Q: The target is a peroxiredoxin from Gammaproteobacteria: MSILIETEREGMLRQRIVFNDHDALYADAPASVGGDESAPDPHDYFDISLATCKALTLMMYARKQEMPLDGVSIRITRDSSDERDGQYRLQVDIGLIGDLGAQARDRLLEVADQCPIHRLMTSGQVEIETRAHLGGA

The starting binder is an antibody Fv: VH: QVQLVQSGAEVKKPGASVKVSCKASGYTFTKSNTNWMRQAPGQGLEWMGWISNDNGFAKYADKFQGRVTFTLDTSISTAYMELSRLRSDDTAVYYCARYSKNKNALDYWGQGTLVTVSS VL: DVVMTQSPLSLPVTLGQPASISCRSSQSLVNNVGKNFLHWYLQKPGQSPQLLIYKASNRASGVPDRFSGSGSGTDFTLKISRVEAEDVGVYYCMQTEYSPYTFGQGTKLEIK

Computed backbone of the complex, before any changes:
Amino acid sequence: MSILIETEREGMLRQRIVFNDHDALYADAPASVGGDESAPDPHDYFDISLATCKALTLMMYARKQEMPLDGVSIRITRDSSDERDGQYRLQVDIGLIGDLGAQARDRLLEVADQCPIHRLMTSGQVEIETRAHLGGA
Amino acid sequence: QVQLVQSGAEVKKPGASVKVSCKASGYTFTKSNTNWMRQAPGQGLEWMGWISNDNGFAKYADKFQGRVTFTLDTSISTAYMELSRLRSDDTAVYYCARYSKNKNALDYWGQGTLVTVSS
Amino acid sequence: DVVMTQSPLSLPVTLGQPASISCRSSQSLVNNVGKNFLHWYLQKPGQSPQLLIYKASNRASGVPDRFSGSGSGTDFTLKISRVEAEDVGVYYCMQTEYSPYTFGQGTKLEIK
């Protein structure tokens, strides 16, 4: 599995994202650093990875447990104002749609914190090696 | 046929602990939740909390937080309720019940376990 | 906590006559898909509670059709069309929409 990022136009900030030969996504920078805000920035993709992880985990758990969960709606609110001090705060609001009582809703909330991306972000160890060369990747 | 069979009556002194068992049969235990209630003599029903039979996630009514613990042994389809630092007003019949996810209701109850706390 | 209020608390009834029990909640019990999380139980003398009606109006398995439930939101009613001797006991309403789950005070049904 590989992901390829290529600058869309020489010298510009907008990036094309290639995923298994599919050109489905883009990235750009916020206006505050000279971008056009034409696509999600890296922080947006970071937050999206958490939201999609929780949504899939909830739907998969409910199907396995035969719970009547019809769908989810997730809103993430970011406060990165102290990021320089190592603080990145996310508030996750989950809407549960279905014939669910309080007991089911409380269980699903607990399950949402078990998603793999949540665990990586809060207690994971990630090894990253960066290498550079001239030419394409 | 769904059945929940509880352990027998207990007599305890103030300050002791009691552990009540609830053995389930006739359904997939790990796809359900177990709820606990009690009923003091001549009184109504009081909900104590619940446990998810798949992984042991539990919630307790505020009144019992810090004194009650729910546990499981899924290998024998059994739930447990332990109440500590007993006092005389904990004298009651304790019930386990199955939560039905489709009914959103407690559809099958154990026979009850009388716990008497006296000095 | 959601307060569940039953009336009457004592209900003497002549055999073969109808009976009606009211339950009111301090908050609406309708969830976001339109279901009412209000249930009715019967506790016969010396027995554990048994489920009669779930989600306001659905009879549980094995419950005779002389039992029916109605109501929505905060006001609910259990009716017995013709009371039989086996119907003696204490009737409870219970809500499962809000934690903690709460019960009404009970209605003791007796044969005159």

How does it sit?

A: All structures and binding outcomes here are computed, not measured. Numbering is sequential along each chain, and residues without a chain name are the target's. The heavy chain covers helical Gln103, Asp106 and Arg107 and reaches Tyr61, Gln65 and Glu66. The light chain meets the stretch from Leu96 to Arg105, including the Asp99 loop. This design is our first baseline.

Q: The first trial pairs heavy-chain W50Y with light-chain K55Y. The tryptophan lies against Gln103 and Arg107, and the lysine forms a salt bridge with Asp99. How does it compare?

A: It probably underperforms the baseline by a wide margin. No reliable pose emerges, so losing the broad ring and the charge pair is only a plausible explanation.

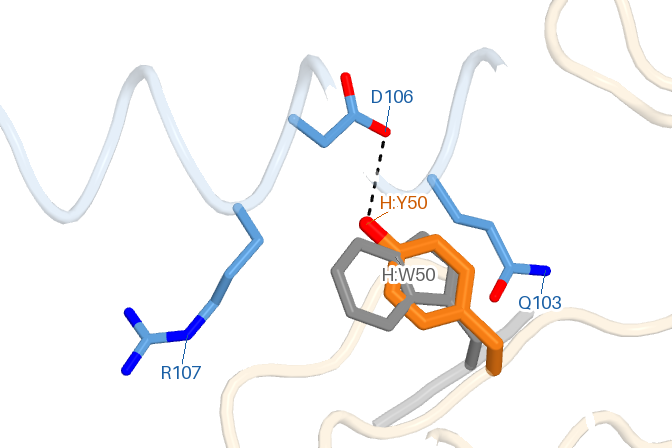
Heavy-chain W50Y near Gln103, Asp106 and Arg107, with the old side chain gray, the new one orange and target residues blue. Only one of the repeated predictions is pictured each time, with dashes for its possible hydrogen bonds; the text goes by what most predictions agree on, which may be fewer bonds.

Q: Say we make heavy-chain N35F and light-chain N31Q. The first asparagine hydrogen-bonds to Gln103, and the second grazes the Asp99 loop. Gain, loss or no real change?

A: A large predicted loss, with no dependable pose. Phenylalanine may crowd Gln103 while offering it no hydrogen bond.

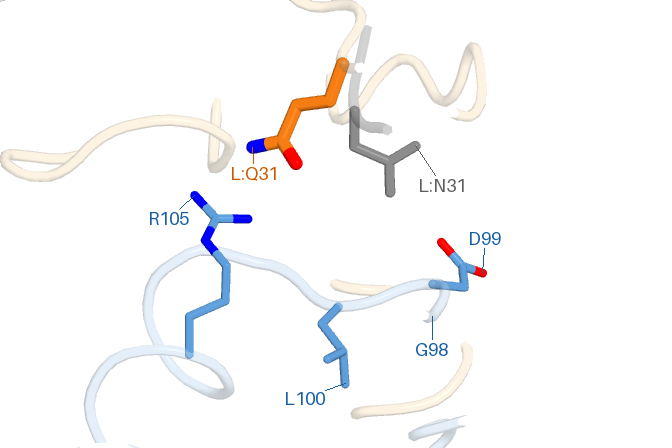
Light-chain N31Q, laid onto the earlier pose, near Gly98, Asp99, Leu100 and Arg105.

Q: Heavy-chain Asn55 hydrogen-bonds to Arg107, and heavy-chain Phe57 rests on Arg107 and Glu110. Any benefit from N55P with F57Y?

A: None, the pair is a predicted liability. Its placement is uncertain, but proline could distort CDR-H2 as well as remove the amide.

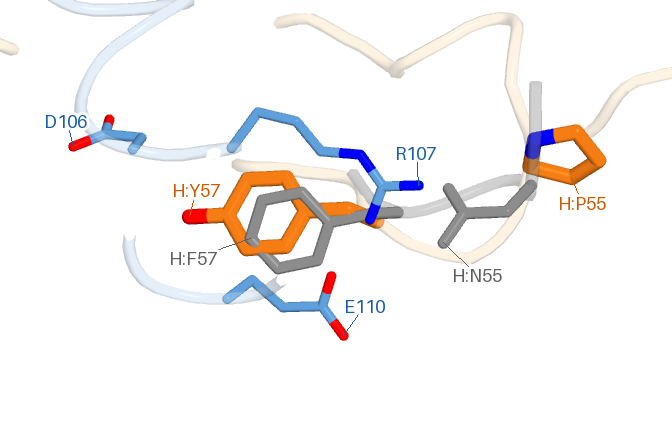
Heavy-chain F57Y and N55P near Asp106, Arg107 and Glu110.

Q: Light-chain Phe37 covers Asp99, Leu100 and Gly101. Is F37L a stronger binder?

A: Yes, it is predicted stronger and becomes the baseline. Leucine only skims those residues, but light-chain Asn31 now bonds to the Leu100 backbone, light-chain Lys35 meets Asp99, and heavy-chain Asp54 settles against Tyr61. The smaller side chain may let its neighbors approach.

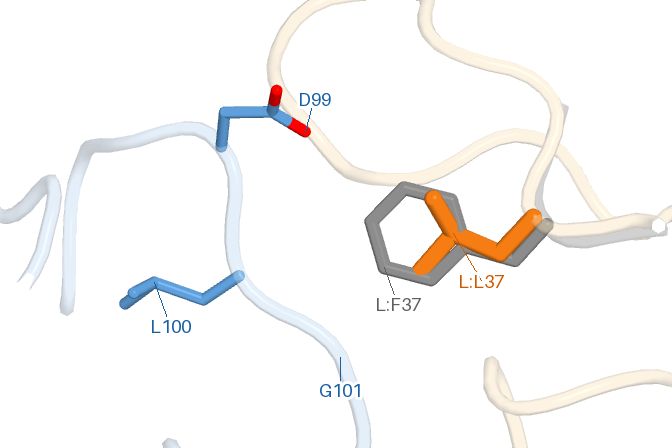
Light-chain F37L beside Asp99, Leu100 and Gly101.

Q: How does heavy-chain K31S fare with light-chain V33N? The lysine pairs with Glu66, and the valine lies on Gly98 and Asp99.

A: It probably underperforms the baseline. Asparagine keeps valine's contacts, but serine loses the salt bridge, and the heavy-chain Thr30 backbone releases Gln65. Those losses may explain it.

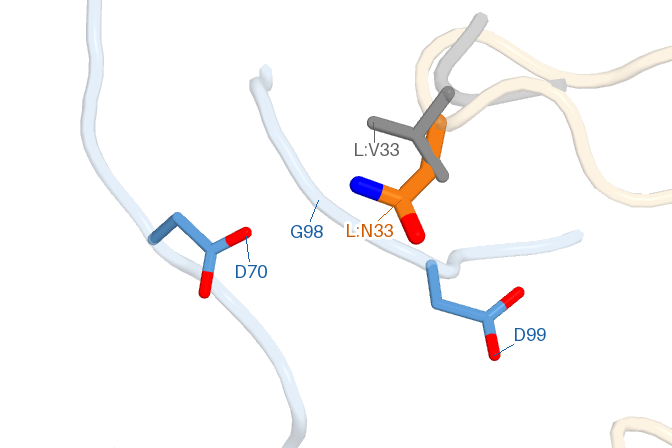
Light-chain V33N near Asp70, Gly98 and Asp99.

Q: Suppose we combine heavy-chain N55I and K101A. The asparagine bonds to Arg107, while the lysine bonds to Gln65 and touches Met67. Gain, loss or neither?

A: No real change is predicted, so the baseline stays. Isoleucine rests on Arg107 and alanine on Met67, while heavy-chain Ser52 loses its bond to Arg107 and heavy-chain Phe57 its packing there. Nonpolar contact may offset the missing hydrogen bonds.

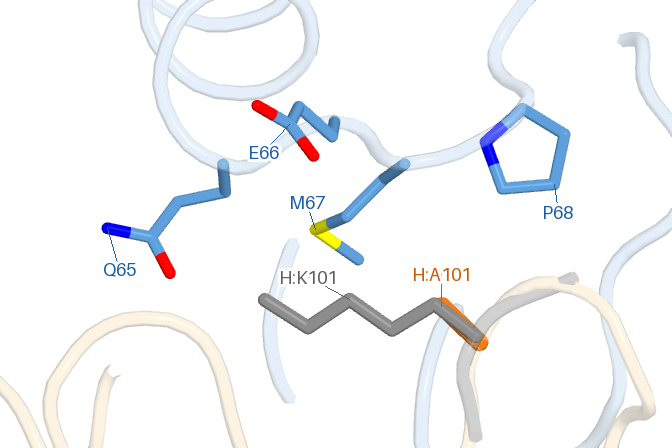
Heavy-chain K101A near Gln65, Glu66, Met67 and Pro68.

Q: Any benefit from heavy-chain N35H with light-chain V33Q, replacing the asparagine bonded to Gln103 and the valine over Gly98 and Asp99?

A: None, they are a large predicted liability. Glutamine adds a bond to Asp70, but histidine merely presses against Gln103. Heavy-chain Asn33 and light-chain Tyr101 also lose bonds to Gln103, and heavy-chain Asn104 to Asp99. Like phenylalanine, histidine may be too bulky for this polar network.

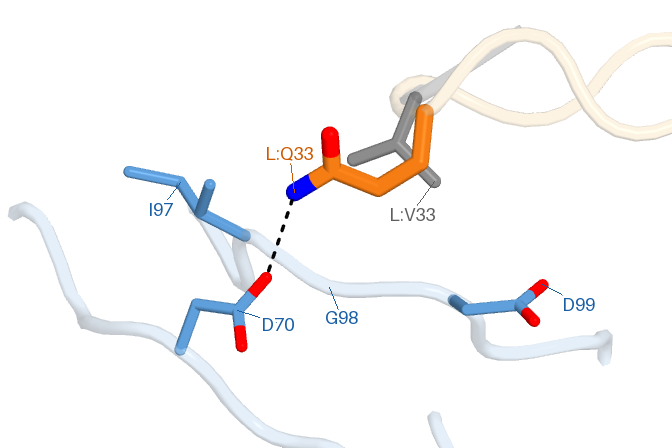
Light-chain V33Q near Asp70, Ile97, Gly98 and Asp99.

Q: Heavy-chain Asp54 bonds to Tyr61 and pairs with Arg107, which heavy-chain Asn55 also holds. Is D54Q with N55R stronger?

A: No, it is predicted far weaker. There is no trustworthy pose, but removing an acid and adding a positive charge beside Arg107 could cause repulsion.

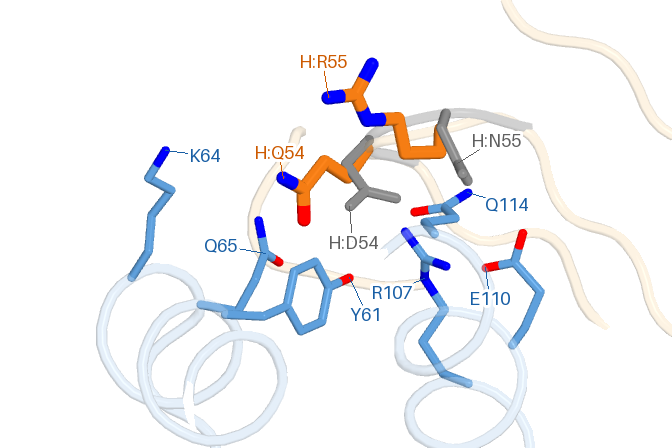
Heavy-chain N55R and D54Q, laid onto the earlier pose, near Tyr61, Gln65, Arg107 and Glu110.

Q: Say we introduce heavy-chain K59R and light-chain S99N. The lysine lies against Asp106 in a salt bridge, and the serine brushes Ala102 and Asp106. Does binding shift?

A: No real change is expected, and neither is kept. Arginine preserves the bridge with less packing, and asparagine bonds to Asp106. Either positive side chain seems adequate.

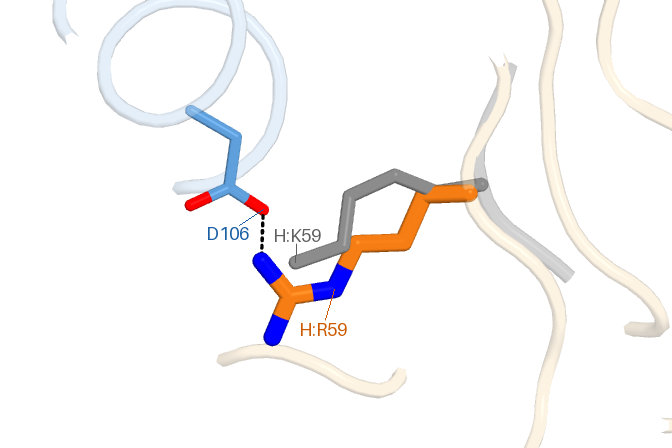
Heavy-chain K59R beside Asp106.

Q: Any benefit from heavy-chain S52A and K101H? The serine touches and bonds to Arg107, and the lysine holds Gln65 and Met67.

A: Yes, a predicted benefit, and both join the baseline. Alanine still touches Arg107 and histidine Met67, without the old hydrogen bonds. Light-chain Tyr101 gains a bond to the Gln103 backbone, while heavy-chain Asn104 loses one to Asp99. These contacts don't readily explain the gain.

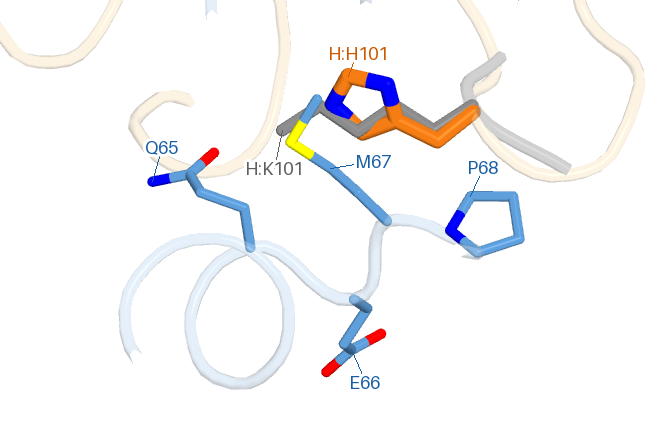
Heavy-chain K101H near Gln65, Glu66, Met67 and Pro68.

Q: How does heavy-chain F57L with light-chain Y98R compare? The phenylalanine spans Arg107 and Glu110, and the tyrosine hardly reaches Ala102.

A: It probably underperforms the baseline. Leucine keeps only Glu110, and arginine stays peripheral. Heavy-chain Asn33 picks up Arg107, but heavy-chain Asn55 loses its bond there and heavy-chain Lys59 its packing against Asp106. A flat ring may support Arg107 better.

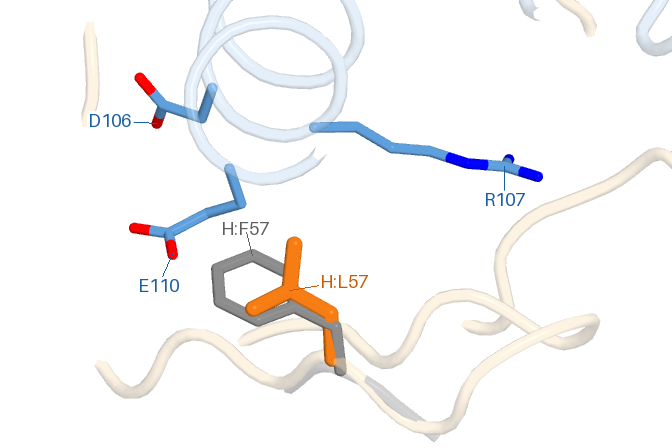
Heavy-chain F57L near Asp106, Arg107 and Glu110.

Q: And heavy-chain F57Y alone, at that same ring over Arg107 and Glu110? Gain, loss or neither?

A: No real change is predicted, so phenylalanine stays. Tyrosine keeps both contacts, which suggests proline was the trouble in the earlier pairing, although the baseline then was different.

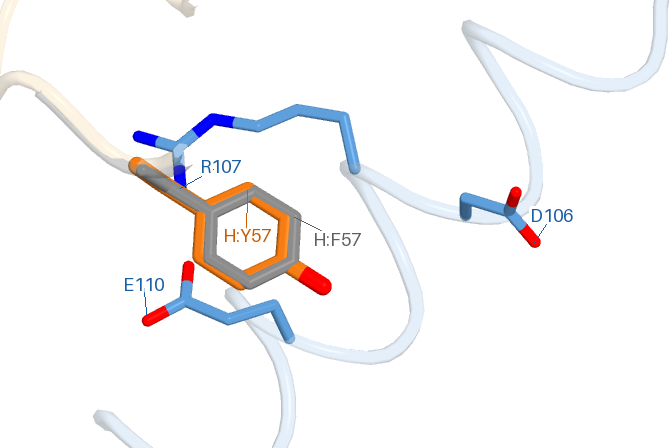
Heavy-chain F57Y near Asp106, Arg107 and Glu110.

Q: Light-chain Glu97 holds Arg105 through its backbone and a salt bridge. Any benefit from E97W?

A: None, it's a predicted liability. Tryptophan retains the backbone bond and lies against Gly101 and Arg105, but that surface apparently can't replace the charge pair.

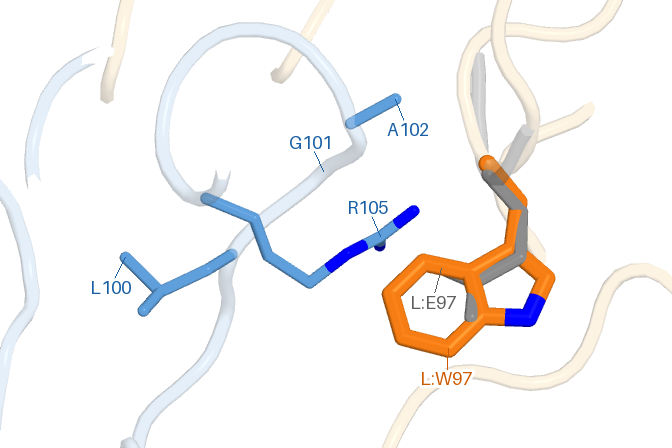
Light-chain E97W near Leu100, Gly101, Ala102 and Arg105.

Q: Is heavy-chain Y99T with N102R stronger? The tyrosine leans on Gln103, and the asparagine grazes Glu66 and Asp99.

A: Yes, it is predicted stronger, and both mutations carry forward. Threonine touches Gln103 and hydrogen-bonds to it, while arginine only skims Asp99. Heavy-chain His101 engages Gln65 and heavy-chain Asn104 regains its Asp99 bond, though light-chain Tyr101 releases the Gln103 backbone. A compact hydroxyl may suit Gln103, and arginine the nearby acid, but their effects can't be separated.

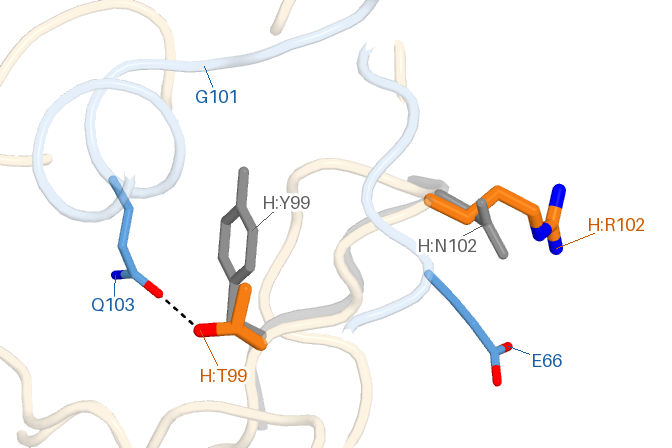
Heavy-chain Y99T and N102R near Glu66, Gly101 and Gln103.

Q: How does heavy-chain D54F fare with light-chain V33N? The aspartate holds Tyr61 and Arg107, and the valine covers Gly98 and Asp99.

A: It probably underperforms the baseline. Asparagine again keeps valine's contacts. Phenylalanine touches Tyr61 without the hydrogen bond or the Arg107 bridge, and heavy-chain His101 loses its Gln65 bond. The missing acid is a likely cause.

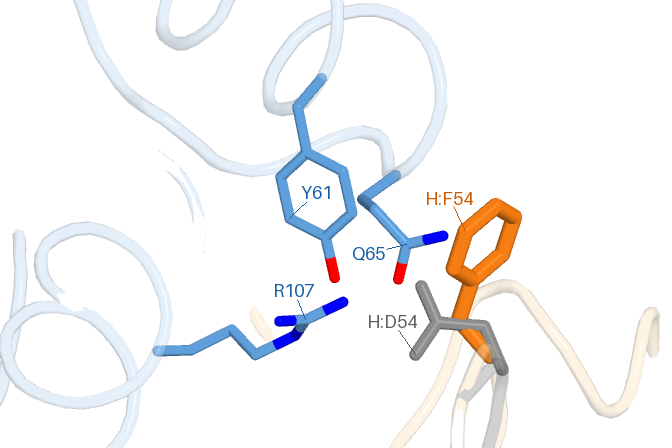
Heavy-chain D54F near Tyr61, Gln65 and Arg107.

Q: Say heavy-chain K31L and D54A replace the salt-bridge partners of Glu66 and Arg107. Gain, loss or no real change?

A: A predicted loss. Both new side chains make only glancing contact, and heavy-chain His101 again loses its Gln65 bond. Nonpolar groups seem poor substitutes for these charges.

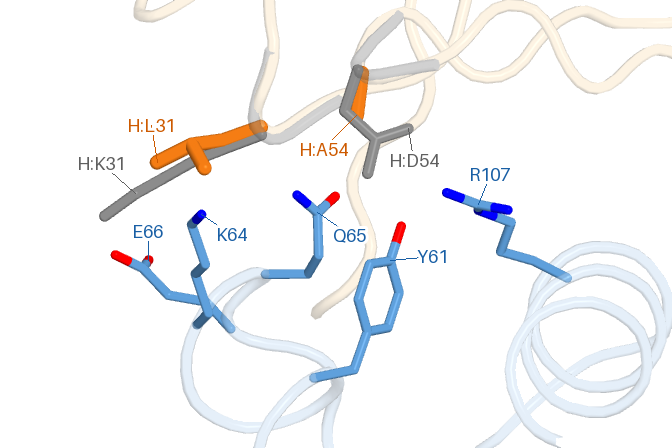
Heavy-chain D54A and K31L near Tyr61, Lys64, Gln65, Glu66 and Arg107.

Q: Which design comes out best?

A: The one carrying light-chain F37L and heavy-chain S52A, Y99T, K101H and N102R. It is predicted to bind far better than the start, with moderate confidence in the modelled interface.

Its sequence is: VH: QVQLVQSGAEVKKPGASVKVSCKASGYTFTKSNTNWMRQAPGQGLEWMGWIANDNGFAKYADKFQGRVTFTLDTSISTAYMELSRLRSDDTAVYYCARTSHRKNALDYWGQGTLVTVSS VL: DVVMTQSPLSLPVTLGQPASISCRSSQSLVNNVGKNLLHWYLQKPGQSPQLLIYKASNRASGVPDRFSGSGSGTDFTLKISRVEAEDVGVYYCMQTEYSPYTFGQGTKLEIK

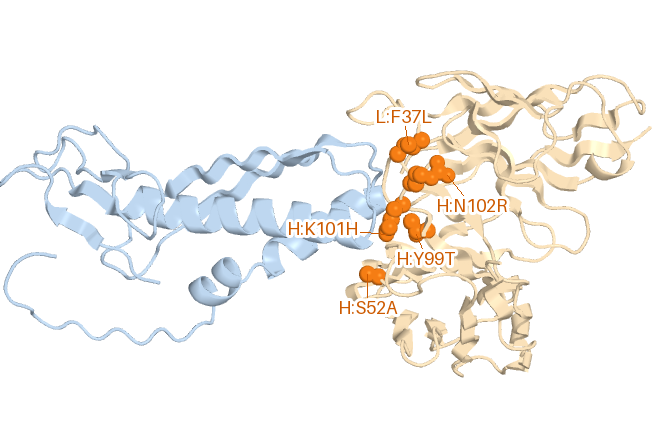
The final complex, with the target pale blue, the binder pale orange and side chains that differ from the start as orange spheres.

Q: What does this target want from a binder?

A: The predictions favor compact polar side chains around Gln103, as in heavy-chain Asn33, Asn35 and Thr99, and aromatic faces against Arg107, from heavy-chain Trp50 and either phenylalanine or tyrosine at heavy-chain position 57.

They also favor complementary charges: heavy-chain Asp54 for Arg107, heavy-chain Lys31 for Glu66, lysine or arginine at heavy-chain position 59 for Asp106, light-chain Lys55 for Asp99, and light-chain Glu97 for Arg105. Only the last is tested alone, so the others are less certain. Beside the Asp99 loop, leucine is preferred to phenylalanine at light-chain position 37.

They argue against rings at heavy-chain position 35, proline or arginine at heavy-chain position 55, and trading a salt bridge for hydrophobic bulk.